# Nanobody mutations against ribonuclease P protein component 2

The target is ribonuclease P protein component 2 from Candidatus Woesearchaeota.

Target sequence: MRVKPILPSLKEKKRYLAYEIIADKRIDAQSAEDVITKTSLDYLGALGYGEAGIQVLKETHDNNRGLIRVGHKHVDRLKAALIFITKIKNQNVIVRSLGVSGVIKKAKEKYLEAK

Starting nanobody, numbered sequentially along the chain: QVQLVEYGGGSVQAGGYLRLSCVASGSTSGIEAMGWYRQAPGKERELVASIIRDGATAYADSVKGRFTISRDNAKNTVYLQMNSLKPEDTAVYYCAAVDLAPYPRLYWGQGTQVTVSS

Folding the sequences together gives this model.
């Protein structure tokens, strides 16, 4: 039995936020995920975090850059929370947002590939 | 260089309100974000609220619904409106700015004391 697809206007829209961790030493994918997740919980709250559907895409993390999948309504709050992460594994850092895309392939091409 | 100066701290009874301001001066064109931290005695500094260049904001869960961050770009100033103050809000409040040009750097103000009495 096949279920009809939900109309596009009713679907939750996902975005891919590209981040860069500016630090003296490389930050591994697990450490990045841990801090981003904690920050999201602290500044979106438990309900907001659950609604946002935040998922750090660890497989995309390389050279201190990676992607976060997040619901479209929550991108802006996530950006504002991330910029003020100041430490990861006792190393001083700045986490900046490189940009946002609705399509993971475009996010990788535009923000993660070396120039 | 960026300099940050906080104004508006003081003492107030629980349930009261205060409005903090932070004026940025110097080479401010590269500022991507401004925010407020606080540090109570014996505790680590914690982010209270932030606002980024495009206007997006974030708040610590403990202050949501009570505190509002806003900015006036013409004056290079950010504000923290603090309503329904609690004794637990007692801390030194620090303005912070992230400047991304030419290299990312975090700047701090000197801090302003907020004291909330029962």
């Amino acid at each position: 039995m096949r279920v009809k697809p939900i109309l596009p206007s009713l679907k939750e829209k996902k975005r891919y936020l590209a981040y860069e961790i500016i630090a003296d030493k490389r930050i591994d994918a697990q450490s990045a995920e841990d801090v981003i997740t904690k920050t999201s919980l602290d500044y979106l709250g438990a309900l907001g975090y659950g609604e946002a559907g935040i998922q750090v895409l660890k497989e995309t993390h390389d050279n201190n850059r990676g992607l976060i999948r997040v619901g479209h309504k929550h991108v802006d709050r996530l950006k504002a929370a991330l910029i003020f992460i100041t430490k990861i594994k006792n190393q001083n850092v700045i986490v900046r947002s490189l940009g946002v895309s609705g399509v993971i392939k475009k996010a990788k091409e535009k923000y993660l590939e070396a120039k | 260089q960026v300099q940050l100066v906080e104004y508006g701290g003081g003492s107030v009874q629980a349930g009261g309100y205060l409005r903090l301001s932070c004026v940025a001066s110097g080479s401010t064109s590269g500022i991507e974000a401004m925010g407020w931290y606080r540090q109570a005695p014996g505790k680590e500094r914690e982010l209270v609220a932030s606002i980024i260049r495009d206007g997006a904001t974030a708040y610590a869960d403990s202050v949501k619904g009570r505190f509002t961050i806003s900015r006036d770009n013409a004056k290079n100033t950010v504000y923290l409106q603090m309503n329904s103050l609690k004794p637990e809000d007692t801390a030194v409040y620090y303005c912070a700015a992230v400047d991304l040009a030419p290299y990312p750097r975090l700047y701090w103000g000197q801090g302003t004391q907020v004291t909330v009495s029962s």

All structures and binding outcomes here are computed, not measured.

## Gly35Ser + Tyr59Gly

Binding-wise, the Gly35Ser + Tyr59Gly variant is predicted to be severely impaired relative to the starting design. Originally, Gly35 in CDR1 grazes the target's Phe84, and Tyr59 in CDR2 brushes the target's Asp42 and Tyr43. The variant has no reliable placement on the target. Serine may crowd Phe84, or losing the aromatic ring may loosen the nanobody's fold. The starting sequence remains the working design.

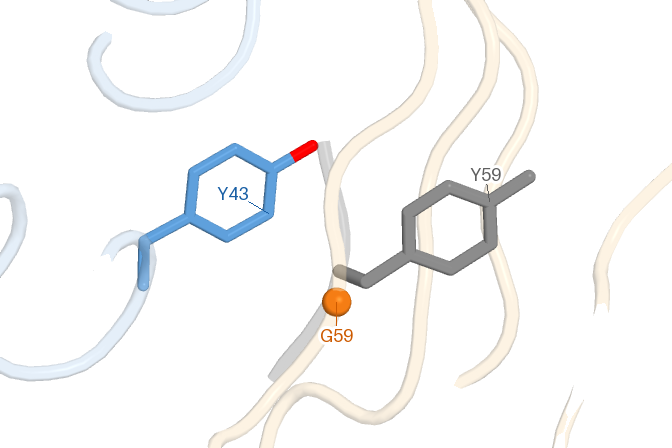
Tyr59Gly near target Tyr43, with the old side chain in gray, the new one in orange and target residues in blue. Dashes in these pictures mark polar contacts in a single prediction; the discussion ignores those that don't recur across predictions.

## Ala56His + Leu100Glu

The model says Ala56His + Leu100Glu greatly weakens the interface. Ala56 in CDR2 rests against the target's Asp76, while Leu100 in CDR3 only skims the target's Arg96. Glutamate could in principle pair with that arginine, but no convincing complex emerges. Histidine may be too bulky for the alanine's place, although either mutation could be responsible. Both are dropped.

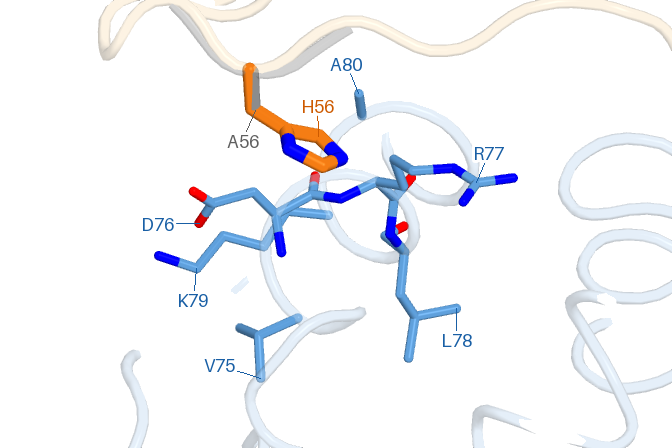
Ala56His laid onto the earlier design's pose, beside target residues Val75 through Ala80.

## Ala33Thr + Met34Leu + Asp54Thr

Ala33Thr + Met34Leu + Asp54Thr is predicted to give a far looser binder than the working design. In CDR1, Ala33 lies against the target's Ile83 and Phe84, and Met34 just reaches Phe84. In CDR2, Asp54 forms a salt bridge with the target's Lys79, despite the like-charged Asp76 nearby. The variant's binding mode is uncertain. Added branching at 33 and the lost charge at 54 are both plausible causes, and the set is discarded.

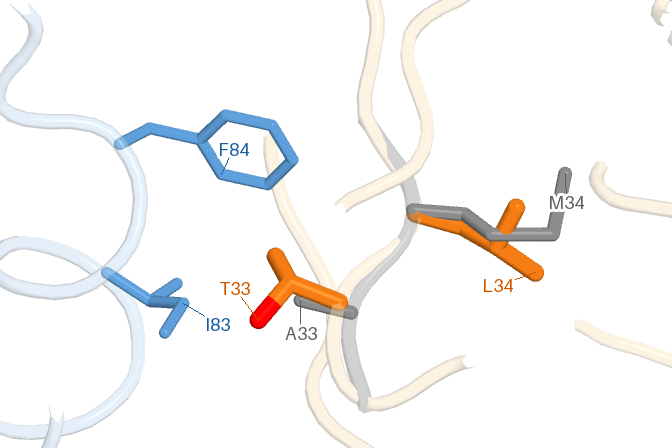
Ala33Thr and Met34Leu laid onto the earlier design's pose, with target Ile83 and Phe84.

## Arg105Ser

For the Arg105Ser variant, we'd expect binding to be much weaker than the working design's. Arg105 in CDR3 has only a glancing contact with the target's Ile94, yet with serine the nanobody finds no dependable orientation. So small a contact does not explain the loss; arginine may help shape the loop. It stays.

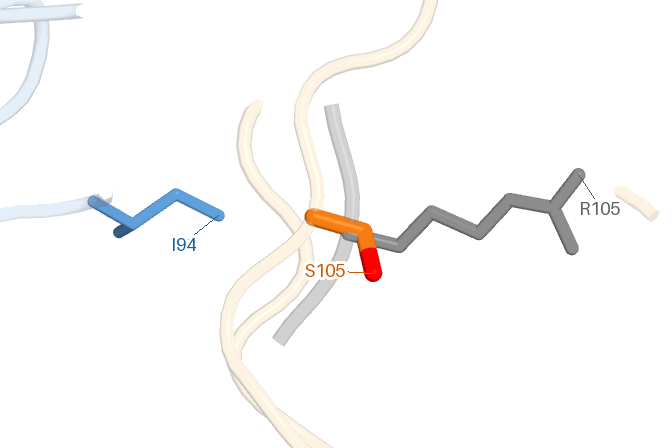
Arg105Ser laid onto the earlier design's pose, near target Ile94.

## Ser50Pro + Ile52Leu + Thr57Asp

Summed up in a word, the prediction for Ser50Pro + Ile52Leu + Thr57Asp is better. All three mutations are in CDR2. Ser50 hydrogen-bonds to the backbone of the target's Ala80 and sits against Phe84; proline gives up the bond and presses its ring against both residues. Leu52 keeps isoleucine's contacts with the target's Lys79 and Ala80 and also reaches Ile83. Asp57, like threonine, only brushes the target's Arg77 and Ala80. The binder's Ala58 loses its packing against the target's Ala80 and Ala81.

This largely nonpolar helical face seems to reward fuller hydrophobic coverage, though no mutation can be credited individually. The variant becomes the working design.

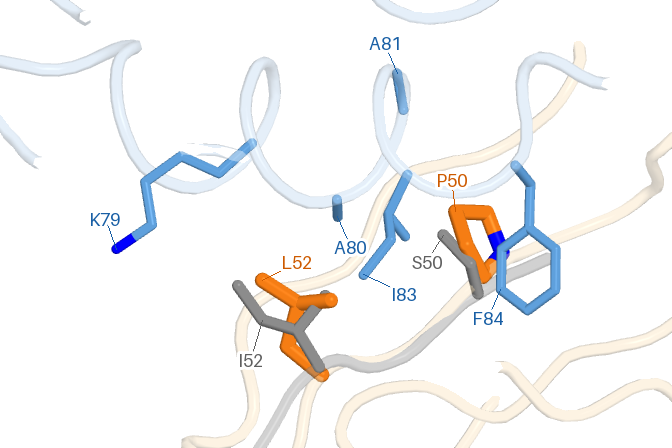
Ile52Leu and Ser50Pro with target Lys79, Ala80, Ala81, Ile83 and Phe84.

## Ala33Gly + Val98Ile

Where Ala33Gly + Val98Ile is made, the binder's predicted affinity climbs. Without its methyl group, position 33 retains only light contact with the target's Ile83 and Phe84. In CDR3, Ile98 meets the same target residues as valine, Ile83, Phe84 and Ile94, with a larger side chain. The binder's Leu100 now settles against the target's Arg96.

The gain comes despite lost hydrogen bonds, from the binder's Tyr37 to the target's Phe84 backbone and between the backbones of binder Asp61 and target Asp42. Glycine may make room for isoleucine to fill the hydrophobic patch better. Both mutations are carried forward.

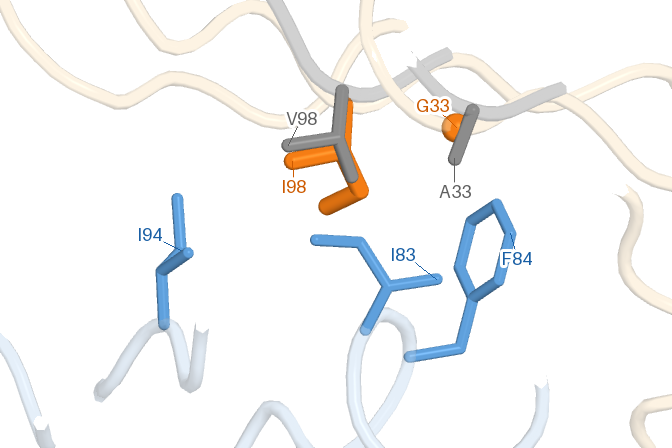
Val98Ile and Ala33Gly with target Ile83, Phe84 and Ile94.

## Gly33Asp + Pro50Ser + Pro104Ile

Binding-wise, the Gly33Asp + Pro50Ser + Pro104Ile variant is expected to be badly impaired, and no trustworthy complex forms. Aspartate puts a charge beside the target's nonpolar Ile83 and Phe84, while serine removes the ring covering Ala80 and Phe84. Pro104 in CDR3 normally leans on the target's strand residues Ile22 and Ile94; isoleucine is also hydrophobic but lacks proline's backbone constraint. Any of these could contribute, and none is kept.

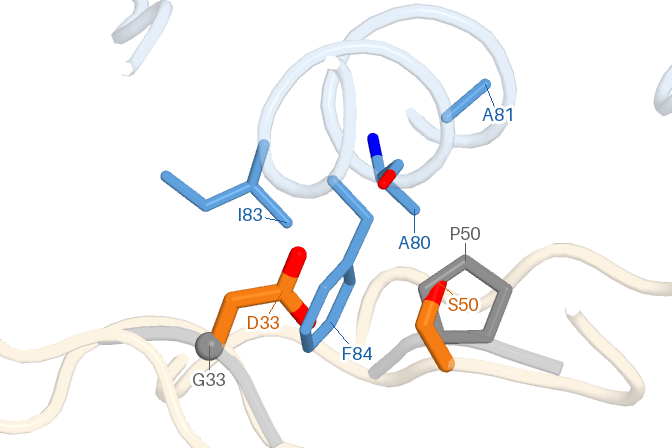
Pro50Ser and Gly33Asp laid onto the earlier design's pose, with target Ala80, Ala81, Ile83 and Phe84.

## Ala101Gly

The model says Ala101Gly strengthens the interface. Neither alanine nor glycine at this CDR3 position makes lasting contact with the target, so the contacts offer no explanation. Glycine tolerates backbone angles that alanine disfavors, which might ease the turn between the binder's Leu100 and Pro104. Gly101 joins the working design.

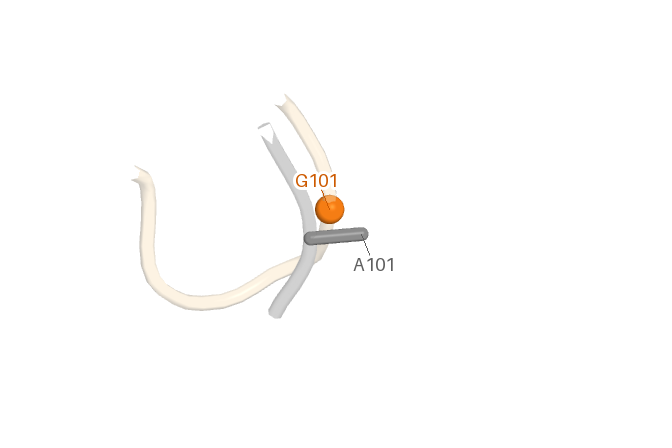
Ala101Gly, with no target residue close enough to be drawn.

## Gly33Leu

Gly33Leu is evaluated alone, and the result is predicted to bind far more loosely than the working design. Glycine only grazes the target's Ile83 and Phe84, and with leucine the docking becomes unreliable. Leucine suits those residues chemically, so size is the likelier problem: the binder's Leu52 and Ile98 already cover Ile83 and may leave little room. Glycine is retained.

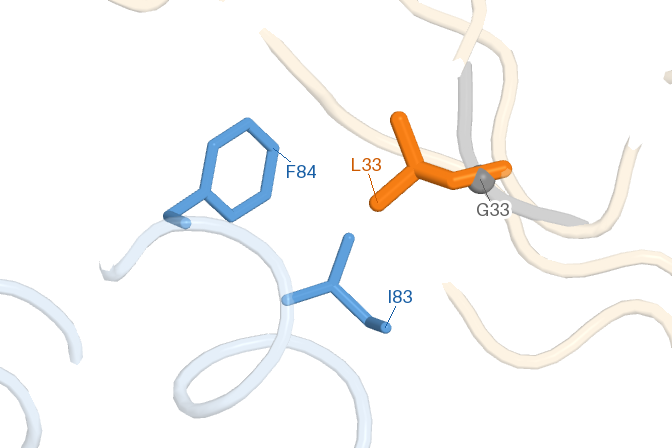
Gly33Leu with target Ile83 and Phe84.

## Ala58Asn + Pro104Ile

For the Ala58Asn + Pro104Ile variant, we'd expect much weaker binding than the working design's. Ala58 in CDR2 now lies against the target's Arg77, and Pro104 against the target's Ile22 and Ile94. No credible placement survives the substitutions. Asparagine may fit poorly against the helix, and Pro104Ile again appears in a large loss, but their effects cannot be separated. Neither is adopted.

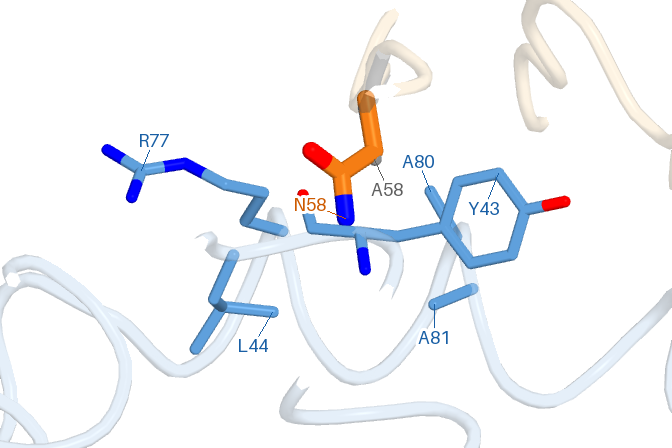
Ala58Asn laid onto the earlier design's pose, with target Tyr43, Leu44, Arg77, Ala80 and Ala81.

## Asp54Pro + Arg105Tyr

In short, the prediction for Asp54Pro + Arg105Tyr is far worse. Proline removes the salt bridge to the target's Lys79 and makes no steady contact in its place. Tyr105 skims the target's Ile94, just as arginine does, and the binder's Ala96 loses its packing against the target's Phe84. The missing charge pair is a reasonable suspect, but the earlier Arg105Ser result shows that position 105 is sensitive too. The working design is unchanged.

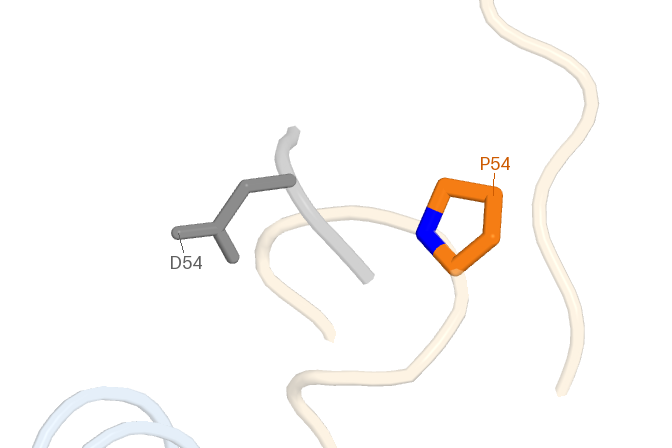
Asp54Pro with the old binder laid onto the new pose, and no target residue close enough to be drawn.

## Gly35Ser + Ala56Leu

Where Gly35Ser + Ala56Leu is made, predicted affinity falls steeply, and the complex is poorly defined. Serine adds a polar group where glycine brushes the target's Phe84. Leucine adds nonpolar bulk where alanine fits against the target's Asp76. Both positions may be short of space, though this pairing cannot show which matters. Both mutations are set aside.

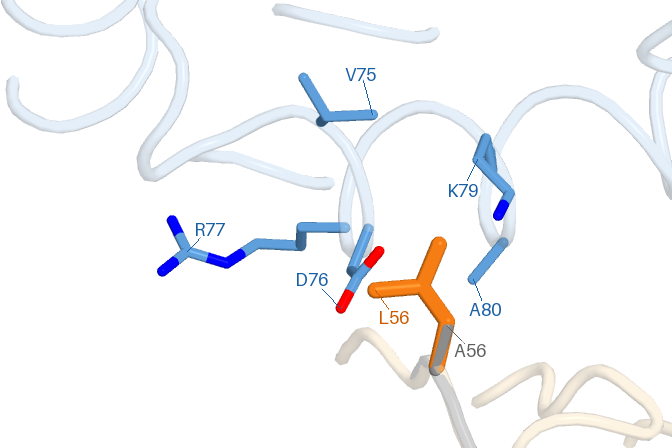
Ala56Leu laid onto the earlier design's pose, with target Val75, Asp76, Arg77, Lys79 and Ala80.

## Gly33Val + Ala96Leu

Binding-wise, the Gly33Val + Ala96Leu variant is modelled as heavily impaired. Gly33 lightly touches the target's Ile83 and Phe84, and the binder's Ala96, at the base of CDR3, sits against Phe84. With both enlarged, the binding mode is unresolved. The extra bulk probably fills space that the target's side chains need, so the small residues stay.

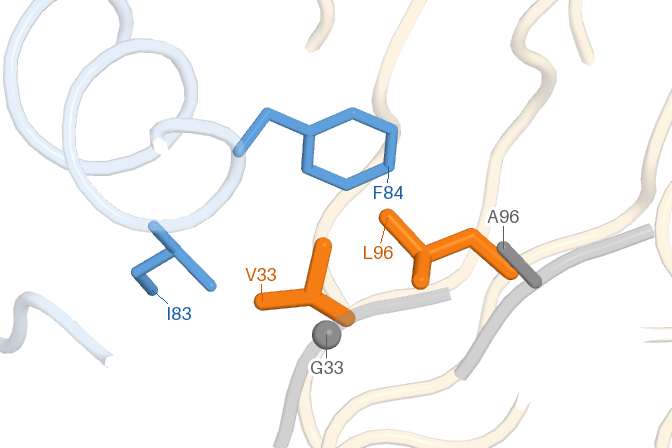
Gly33Val and Ala96Leu with target Ile83 and Phe84.

## Gly33Asn + Leu52Pro + Asp54Tyr

The model says Gly33Asn + Leu52Pro + Asp54Tyr sharply weakens the interface, leaving no well-supported arrangement. Asparagine brings a polar amide toward the target's Ile83 and Phe84. Proline replaces the leucine spanning the target's Lys79, Ala80 and Ile83, and could distort CDR2. Tyrosine cannot reproduce the salt bridge to Lys79. The cause may be shared, and none is carried forward.

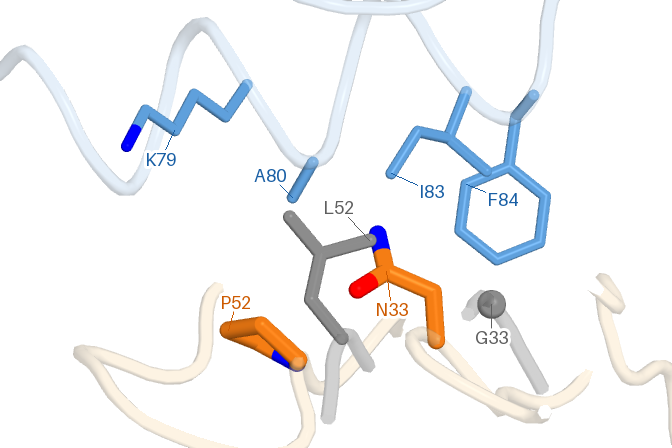
Leu52Pro and Gly33Asn with target Lys79, Ala80, Ile83 and Phe84.

## Ala56Ser

Ala56Ser is evaluated alone, and the result is predicted to bind about as tightly as the working design. Serine rests against the target's Asp76 as alanine does, with no new hydrogen bond evident. Together with the histidine and leucine variants, this is consistent with a preference for small side chains, although those carried other mutations. Ala56 remains.

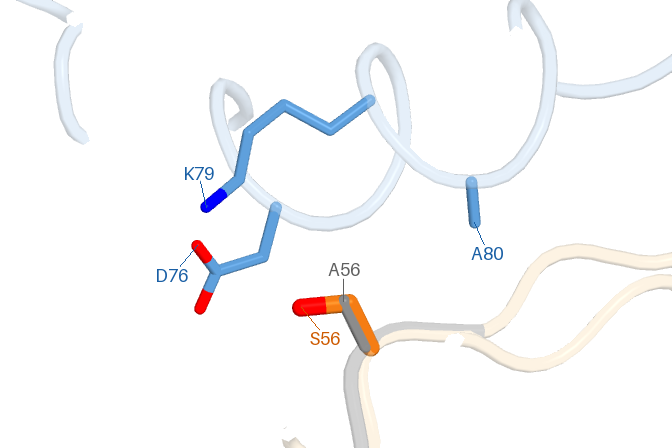
Ala56Ser with target Asp76, Lys79 and Ala80.

## Leu106Phe

For the Leu106Phe variant, we'd expect binding to be weaker than the working design's. Leu106 in CDR3 covers the target's Phe84 and Thr86, and phenylalanine keeps both while extending to Ile94. The binder's Tyr37 regains its hydrogen bond to the target's Phe84 backbone, but the binder's Ala96 loses its packing against that residue. The larger ring may disturb the fit around Phe84 enough to outweigh the additions. Leucine is kept.

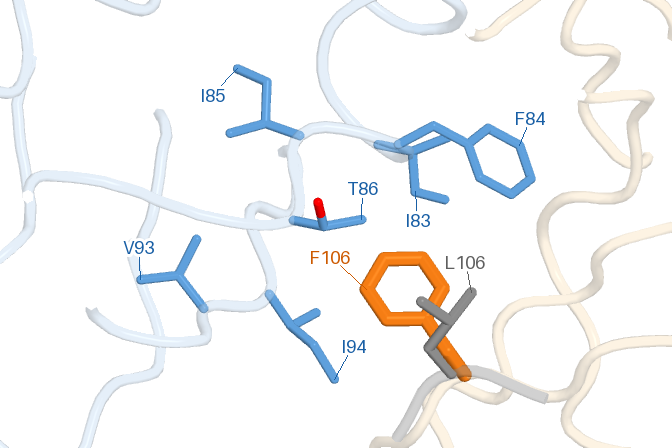
Leu106Phe with target Ile83, Phe84, Ile85, Thr86, Val93 and Ile94.

## The final design

The best design overall carries Ala33Gly + Ser50Pro + Ile52Leu + Thr57Asp + Val98Ile + Ala101Gly. It is predicted to bind far better than the starting nanobody, with a confidently modelled interface.

Final sequence: QVQLVEYGGGSVQAGGYLRLSCVASGSTSGIEGMGWYRQAPGKERELVAPILRDGADAYADSVKGRFTISRDNAKNTVYLQMNSLKPEDTAVYYCAAIDLGPYPRLYWGQGTQVTVSS

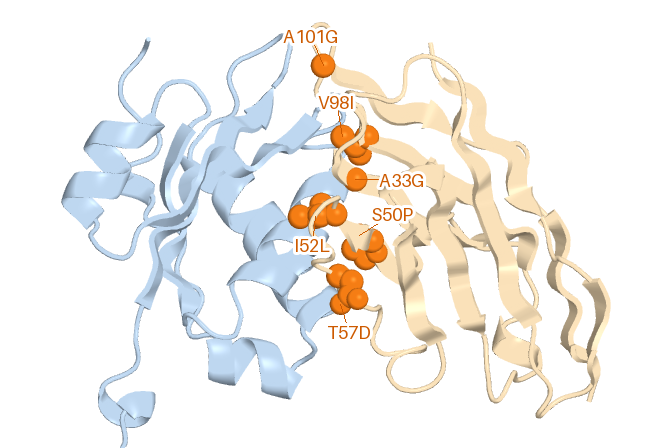
The whole final complex, with the target in pale blue, the binder in pale orange and side chains that differ from the start as orange spheres.

## What this target wants from a binder

The predictions favor a close, nonpolar fit around the target's helical Ile83 and Phe84. The binder's Tyr37, Leu47, Pro50, Ala96, Ile98 and Leu106 surround Phe84, while Glu32, Leu52 and Ile98 meet Ile83. In CDR3, Pro104 covers the target's Ile22 and Ile94, and Leu100 lies against its Arg96.

At the edges, the predictions favor an acidic residue at binder position 54 facing the target's Lys79, and alanine or serine at 56 facing its Asp76. The framework contributes too: Leu47 and Ala60 contact the target's Tyr43, with Leu47 also making a backbone hydrogen bond to it, and Lys64 bonds to the target's Leu44 backbone. Glycine at binder position 101 and arginine at 105 are preferred despite little or no contact.

The clearest changes to avoid in the binder are leucine at 33, serine at 105 and phenylalanine at 106, each predicted to weaken binding on its own. Enlarging 35, 58 or 96, adding bulk at 56, and replacing Asp54 or Pro104 also look unfavorable, though only in combinations. Above all, the predictions favor leaving room for the target's Phe84, even at the cost of a nearby hydrogen bond.